Biochemist: What surface does this 77-residue minibinder cover on its target, a PD(D/E)XK endonuclease domain-containing protein from Bacteroidota?

The target is MDALIKAARKSSQESGTGSEFLVLSNLYRLGINAFISFGNTKQIDIIIQARNGMALTVDVKSVRDYSSIPVTNVRAKENHFLVVVVYNRRFADLKSLPDFYIIPSIKIDEIQEIYKAEKRLLKGKLSNFKDQWHFLAC

The starting binder is SKSRGYEEYNAARIVERDGKPHLELVVFLLDKKQNIVARASGYVDIKDVYKVKLVKKTLKNPKERIKIAREKLEAAN

This is the structural model for those sequences.
């Protein structure tokens, strides 16, 4: 029961929340006008009010180890982004910097792997998206 | 609750106003392309946040939310 409940979550509650705040912190340091989304369950964790009058929406996913990232339910849409936070088994090491990947959701089809109807992102396929914070700086 | 192709998002952040931290609560109304067609916000000094009452009734009625957002935008001008 407990293991199935945890497996049904996309990320642990505290780990996911911590990663969202870490991403938000980086956005603030970059002068990006960002807000935490709440009360909405459609996988939008952060909303950015862009200078051009558009909203950018962000879904934050985190991985503590080297596992691939599930994206089966990710909606591919203009101005919607996936931000993946990878801790490389150093989640509790506060002196360790995680890796950040900024992925336009419309690019997921180009880099996903499909196995038995599951769609996943392999870390080795994300290099072009590493630290691409400028995608969120319109 | 989507009405006529609009999506509504509730958001929050901490901002500084007059040298004091405030909670900024925002409702964004987005069209299908994610243009912000309406925005309404409120600010509460963090020391007064215990007085804030969630306005769930307003957030549940999309037409009323559009009206409130429009009224706030007009009042800001």
């Amino acid at each position: 029961m407990d293991a199935l409940i945890k497996a049904a979550r996309k990320s642990s509650q505290e780990s996911g929340t911590g990663s969202e705040f870490l991403v938000l912190s980086n956005l603030y340091r970059l002068g990006i006008n960002a807000f935490i989304s709440f009360g909405n369950t459609k996988q939008i964790d952060i909303i950015i009010q862009a200078r051009n009058g558009m909203a950018l929406t962000v879904d934050v996913k985190s991985v503590r180890d080297y596992s691939s990232i599930p994206v089966t339910n990710v909606r591919a849409k203009e101005n919607h982004f996936l931000v993946v936070v990878v801790y490389n088994r150093r989640f509790a090491d506060l002196k360790s910097l995680p890796d950040f990947y900024i992925i336009p959701s419309i690019k997921i089809d180009e880099i996903q792997e499909i196995y038995k109807a599951e769609k996943r992102l392999l870390k080795g396929k994300l290099s072009n998206f590493k630290d691409q914070w400028h995608f969120l700086a319109c | 609750s989507k009405s006529r192709g609009y999506e509504e998002y509730n958001a929050a952040r901490i901002v500084e106003r007059d040298g004091k931290p405030h909670l900024e609560l925002v409702v964004f109304l987005l069209d299908k392309k994610q243009n912000i067609v309406a925005r309404a916000s409120g600010y509460v000094d963090i020391k007064d946040v215990y007085k804030v009452k969630l306005v769930k009734k307003t957030l549940k009625n999309p037409k009323e939310r559009i009206k409130i957002a429009r009224e706030k935008l007009e009042a800001a001008n």

Structural biologist: It covers a largely hydrophobic patch of strands and adjoining loops. The binder's first strand makes backbone hydrogen bonds with target I36 and F38, its second lies against F35 and I47, and the following loop pairs with target G53 and A55. All structures and binding effects here are computed, not measured.

Biochemist: Should I prioritize A12Y with R39K when choosing which binders to make?

Structural biologist: Yes, predicted binding rises. In the first strand, Y12 keeps alanine's backbone bond to target I36 and contact with F38, and now also packs against I36. In the third strand, K39 retains the hydrogen bond to target Q49 and adds packing there. Either gain could matter, and this mutant becomes the baseline.

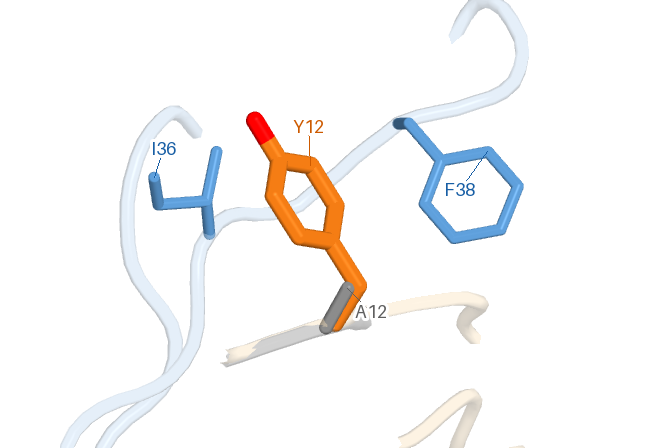
A12Y is shown with the old side chain gray, the new one orange, and target I36 and F38 blue. These views use one predicted model apiece and draw its polar contacts as dashes; the text counts only contacts that most of the models share.

Biochemist: Rate Y9F with F28A: helps, hurts, or neutral?

Structural biologist: Hurts, by prediction. F9 keeps tyrosine's contacts with target T41, I44 and I47, but A28 in the second strand no longer reaches F35 or I47. Removing that ring plausibly leaves a hydrophobic gap.

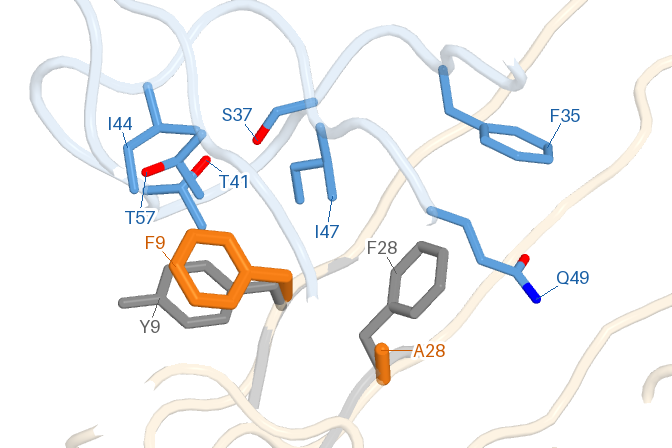
Y9F and F28A appear with target F35, T41, I44 and I47.

Biochemist: What consequence does E24K with F28Q have for binding?

Structural biologist: Predicted binding weakens. K24 gains packing against target F35, but Q28 trades the ring's hydrophobic contacts for a hydrogen bond to target Q49, which binder K39 releases. That seems a poor exchange.

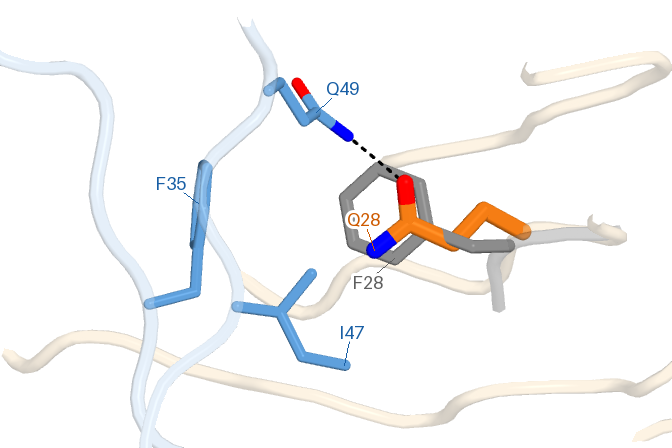
F28Q appears with target F35, I47 and Q49.

Biochemist: Should I prioritize Y12P with K33R?

Structural biologist: No, predicted binding falls sharply, and the binder cannot be placed reliably. In the baseline, these positions bond through their backbones to target I36 and N79. Proline lacks an amide hydrogen and may disrupt strand pairing.

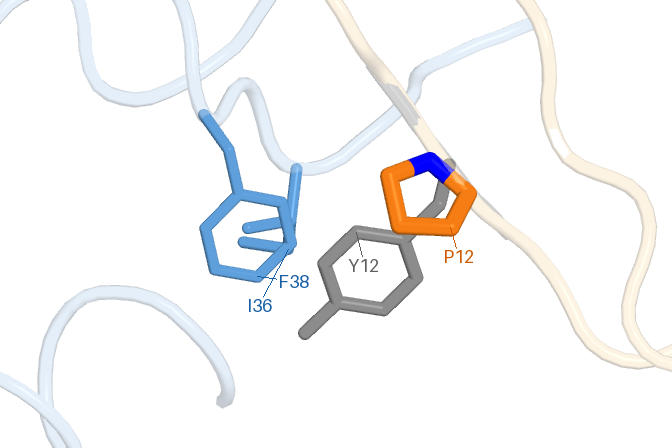
Y12P appears beside target I36 and F38.

Biochemist: How do you rate A11M with Q34R?

Structural biologist: It hurts badly in the model. M11 touches more of the target than alanine does, but R34 loses glutamine's side-chain hydrogen bonds to target A55, K77 and N79 and brings positive charge near K77. Repulsion there, or crowding at binder position 11, could be responsible.

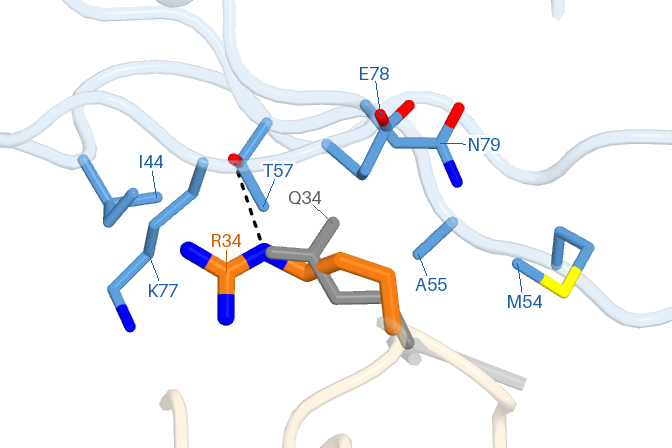
Q34R appears with target A55, T57, K77 and N79.

Biochemist: What does E24K with Q34M do to binding?

Structural biologist: It is expected to weaken. K24 loses glutamate's marginal contact with target F35. M34 keeps the backbone pairing with target A55, but its nonpolar side chain cannot replace glutamine's hydrogen bonds, a likely cost.

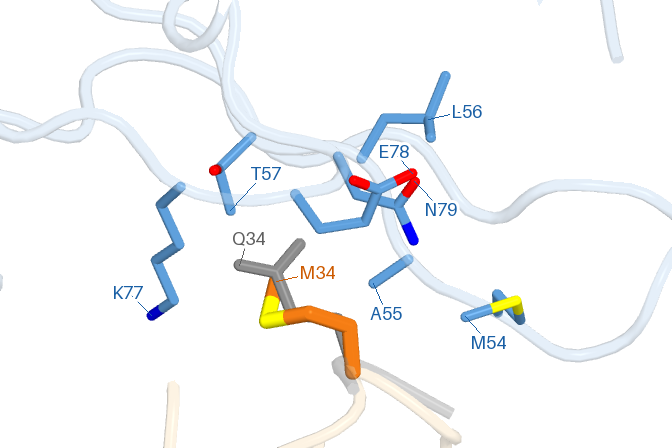
Q34M appears with target A55, K77 and N79.

Biochemist: Does N35M with K56M deserve priority?

Structural biologist: Yes, predicted binding rises. In the loop, M35 extends asparagine's packing on target M54 to G53. In the helix, M56 reaches target F38, where lysine has no lasting contact, although binder L25 loses touch with that ring. Both methionines plausibly cover nonpolar surface, and both join the baseline.

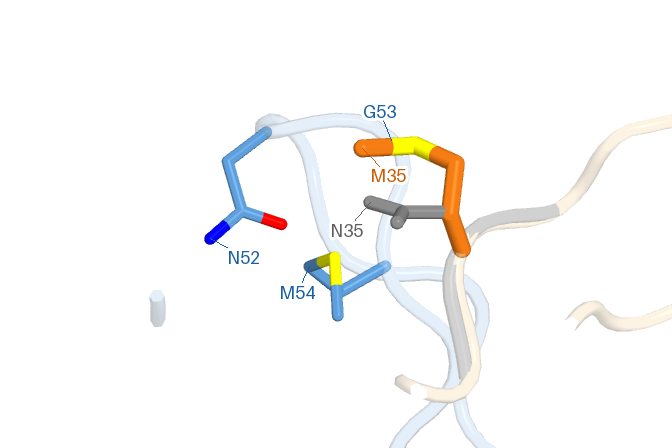
N35M appears with target N52, G53 and M54.

Biochemist: Rate L30A with K39R.

Structural biologist: It hurts greatly in the prediction, leaving no dependable binding arrangement. Baseline L30 rests on target A55, and K39 bonds to Q49. Since arginine also makes that bond in the starting design, I suspect the shortened leucine.

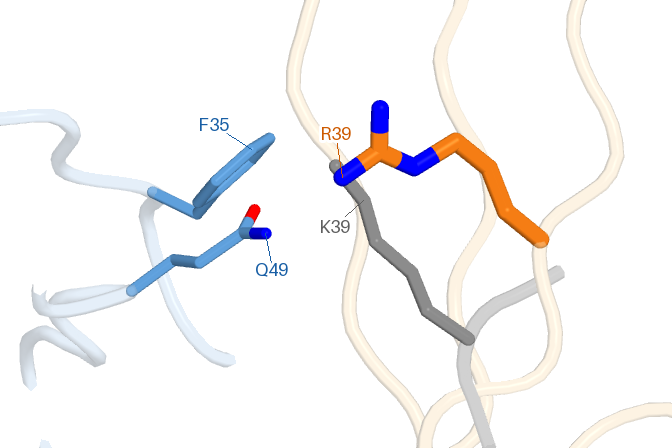
K39R is overlaid on the baseline pose near target F35 and Q49.

Biochemist: What follows from A11P with Q34N?

Structural biologist: Modelled binding becomes much weaker. P11 adds contact with target I47, but neighboring binder N10 loses its backbone bond to F38, suggesting a distorted strand. The shorter N34 still bonds to target A55 and K77 but no longer to N79.

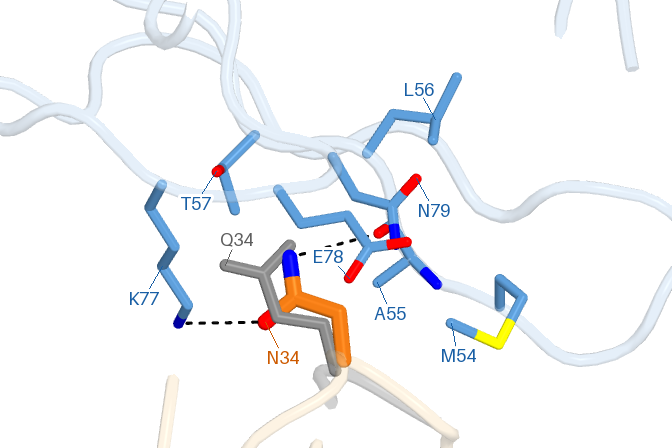
Q34N appears with target A55, K77 and N79.

Biochemist: Should I prioritize Y12Q with I36N?

Structural biologist: No, predicted binding drops steeply. Q12 stops packing against target I36. Binder N36 keeps its backbone bond to target G53, but swaps isoleucine's packing across Q49, G53, M54 and A55 for a hydrogen bond to Q49, while binder K39 loses its own. Both polar replacements probably sacrifice useful burial.

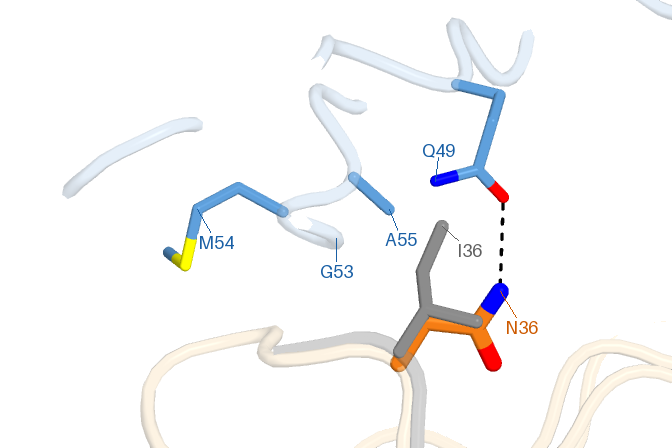
Binder I36N appears with target Q49, G53, M54 and A55.

Biochemist: Does Y12P with K33V help, hurt, or neither?

Structural biologist: It is predicted to hurt severely. No trustworthy complex emerges, so the fate of the backbone bonds to target I36 and N79 is unknown. Proline is again suspect, but again binder K33 changes too.

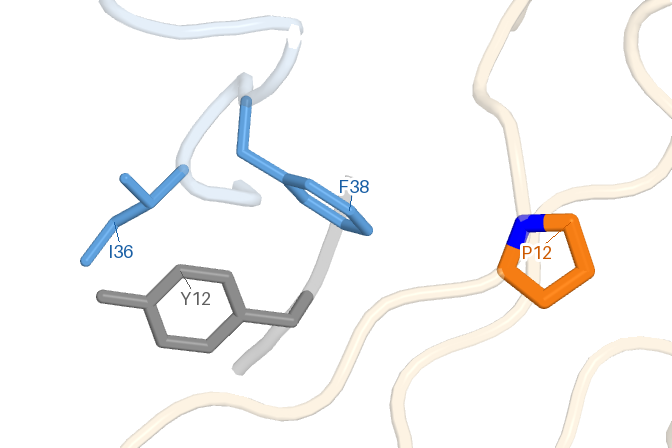
Y12P is overlaid on the baseline pose beside target I36 and F38.

Biochemist: What consequence does F28L with Q34M have?

Structural biologist: Computed binding weakens. L28 loses target F35 and only grazes I47, while M34 retains just the backbone pairing with A55. Lost packing and lost hydrogen bonds may both contribute.

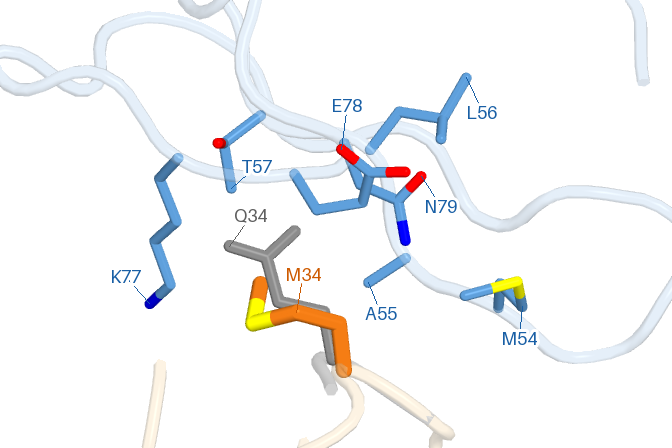
Q34M is shown near target A55, K77 and N79.

Biochemist: Should I put F28Y with K39W first?

Structural biologist: There is no particular reason to; predicted binding is about the same, so the baseline stays. Binder Y28 keeps target I47, leaves F35 and hydrogen-bonds to Q49, which W39 now scarcely reaches. Binder E24 picks up F35, so the changes may offset one another.

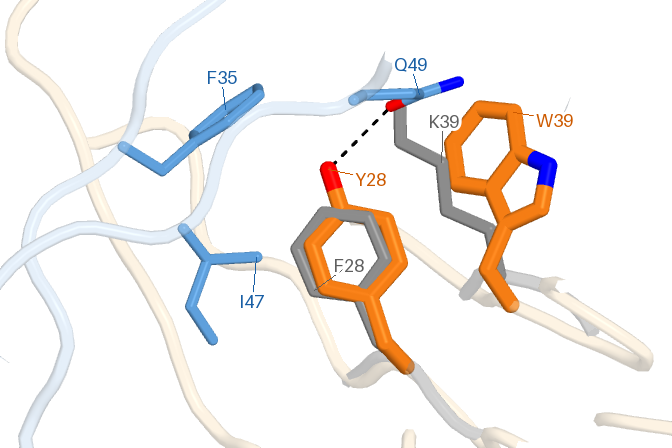
F28Y and K39W appear with target F35, I47 and Q49.

Biochemist: How would you rate E7D with K33D?

Structural biologist: It hurts greatly by prediction, with no reliable placement. Baseline E7 forms a salt bridge with target K77, which the shorter aspartate might miss. K33D reverses a charge where the binder's backbone bonds to target N79, and could unsettle that loop.

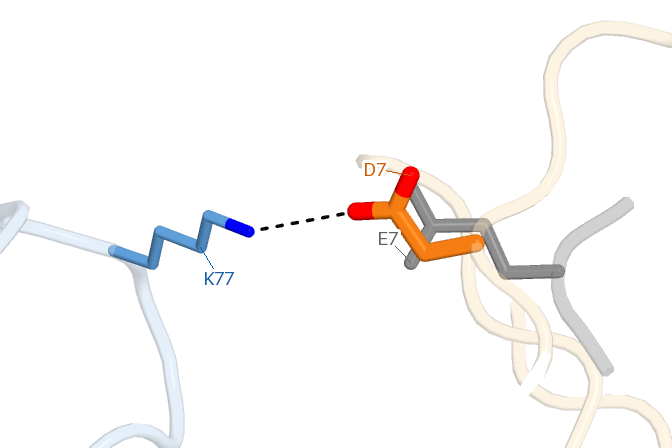
E7D appears beside target K77.

Biochemist: What happens to binding with L30K and K33H?

Structural biologist: It is predicted to become far weaker, and the new contacts are too uncertain to read. Lysine puts a charge where leucine covers target A55, a plausible penalty, though histidine could also disturb the loop near target N79.

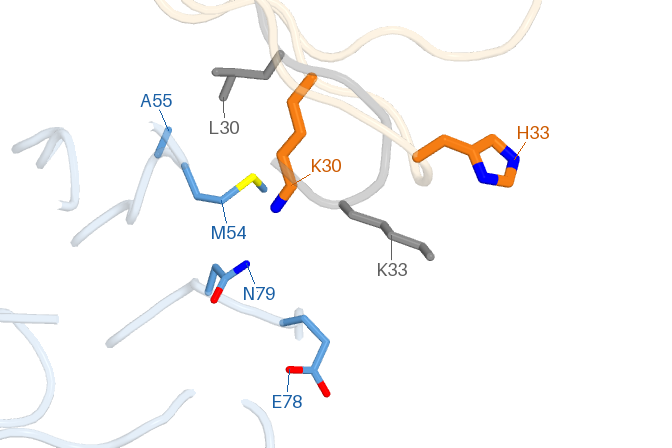
L30K and K33H appear with target M54, A55, E78 and N79.

Biochemist: Should I prioritize N10W with Y12F?

Structural biologist: No, expected binding falls. Both positions keep their backbone bonds and packing along target I36 and F38, so the contacts do not explain the decline.

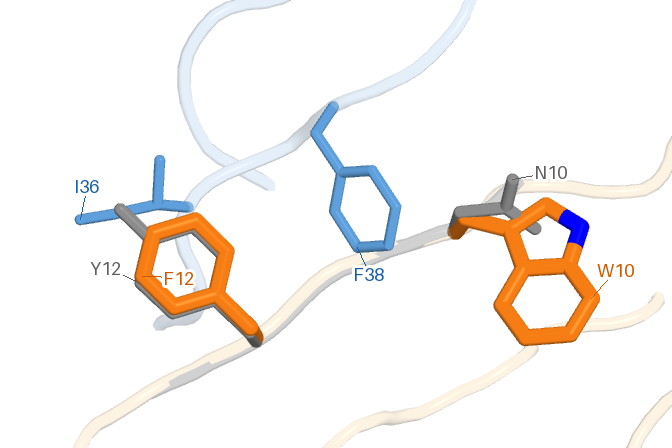
N10W and Y12F appear with target I36 and F38.

Biochemist: Rate R13K with D48E: helps, hurts, or neutral?

Structural biologist: Helps, in the model, and both mutations are kept. Like arginine, K13 bonds to target N33 and lies against F35, while binder loop position 48 has no persistent target contact either way. The contacts offer no clear reason.

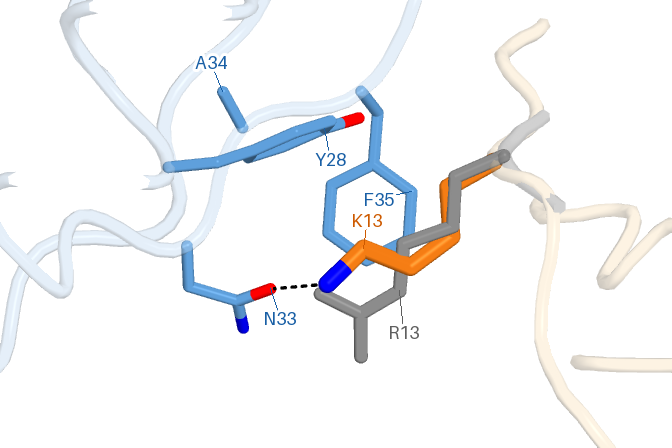
R13K appears with target Y28, N33, A34 and F35.

Biochemist: Which design comes out best overall?

Structural biologist: The one carrying A12Y, R13K, N35M, R39K, D48E and K56M. It is predicted to bind far better than the start, with a confidently modelled interface.

Its sequence is SKSRGYEEYNAYKIVERDGKPHLELVVFLLDKKQMIVAKASGYVDIKEVYKVKLVMKTLKNPKERIKIAREKLEAAN

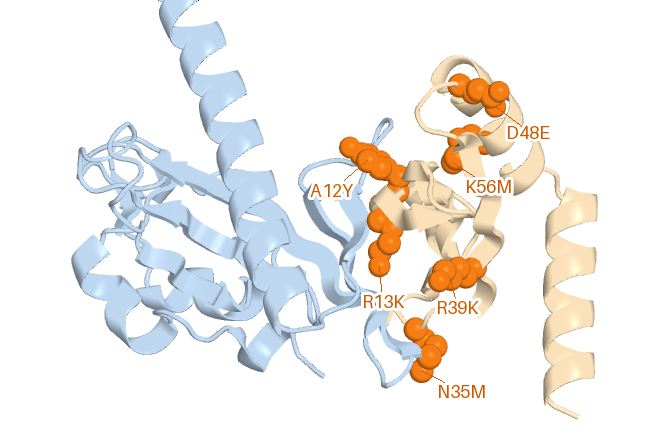
The final complex shows the target in pale blue and the binder in pale orange, with side chains changed from the start as orange spheres.

Biochemist: So what does this target want from a binder?

Structural biologist: The predictions favor backbone pairing surrounded by hydrophobic packing. Binder N10 and Y12 pair with target F38 and I36, while binder Q34 and I36 pair with target A55 and G53. Around them, the favored binder has tyrosine at 12, an aromatic ring at 28, and nonpolar L30, M35, I36 and M56. Its polar side chains have specific partners: Q34 reaches the backbone of target A55 and N79, E7 meets target R75 and K77, and K13 and K39 bond to target N33 and Q49.

The predictions disfavor mutants with proline in the first strand, a nonaromatic residue at 28, less hydrophobic side chains at 30 or 36, or replacements for K33 or Q34. Because the mutations all come in pairs, each single-position preference remains an inference.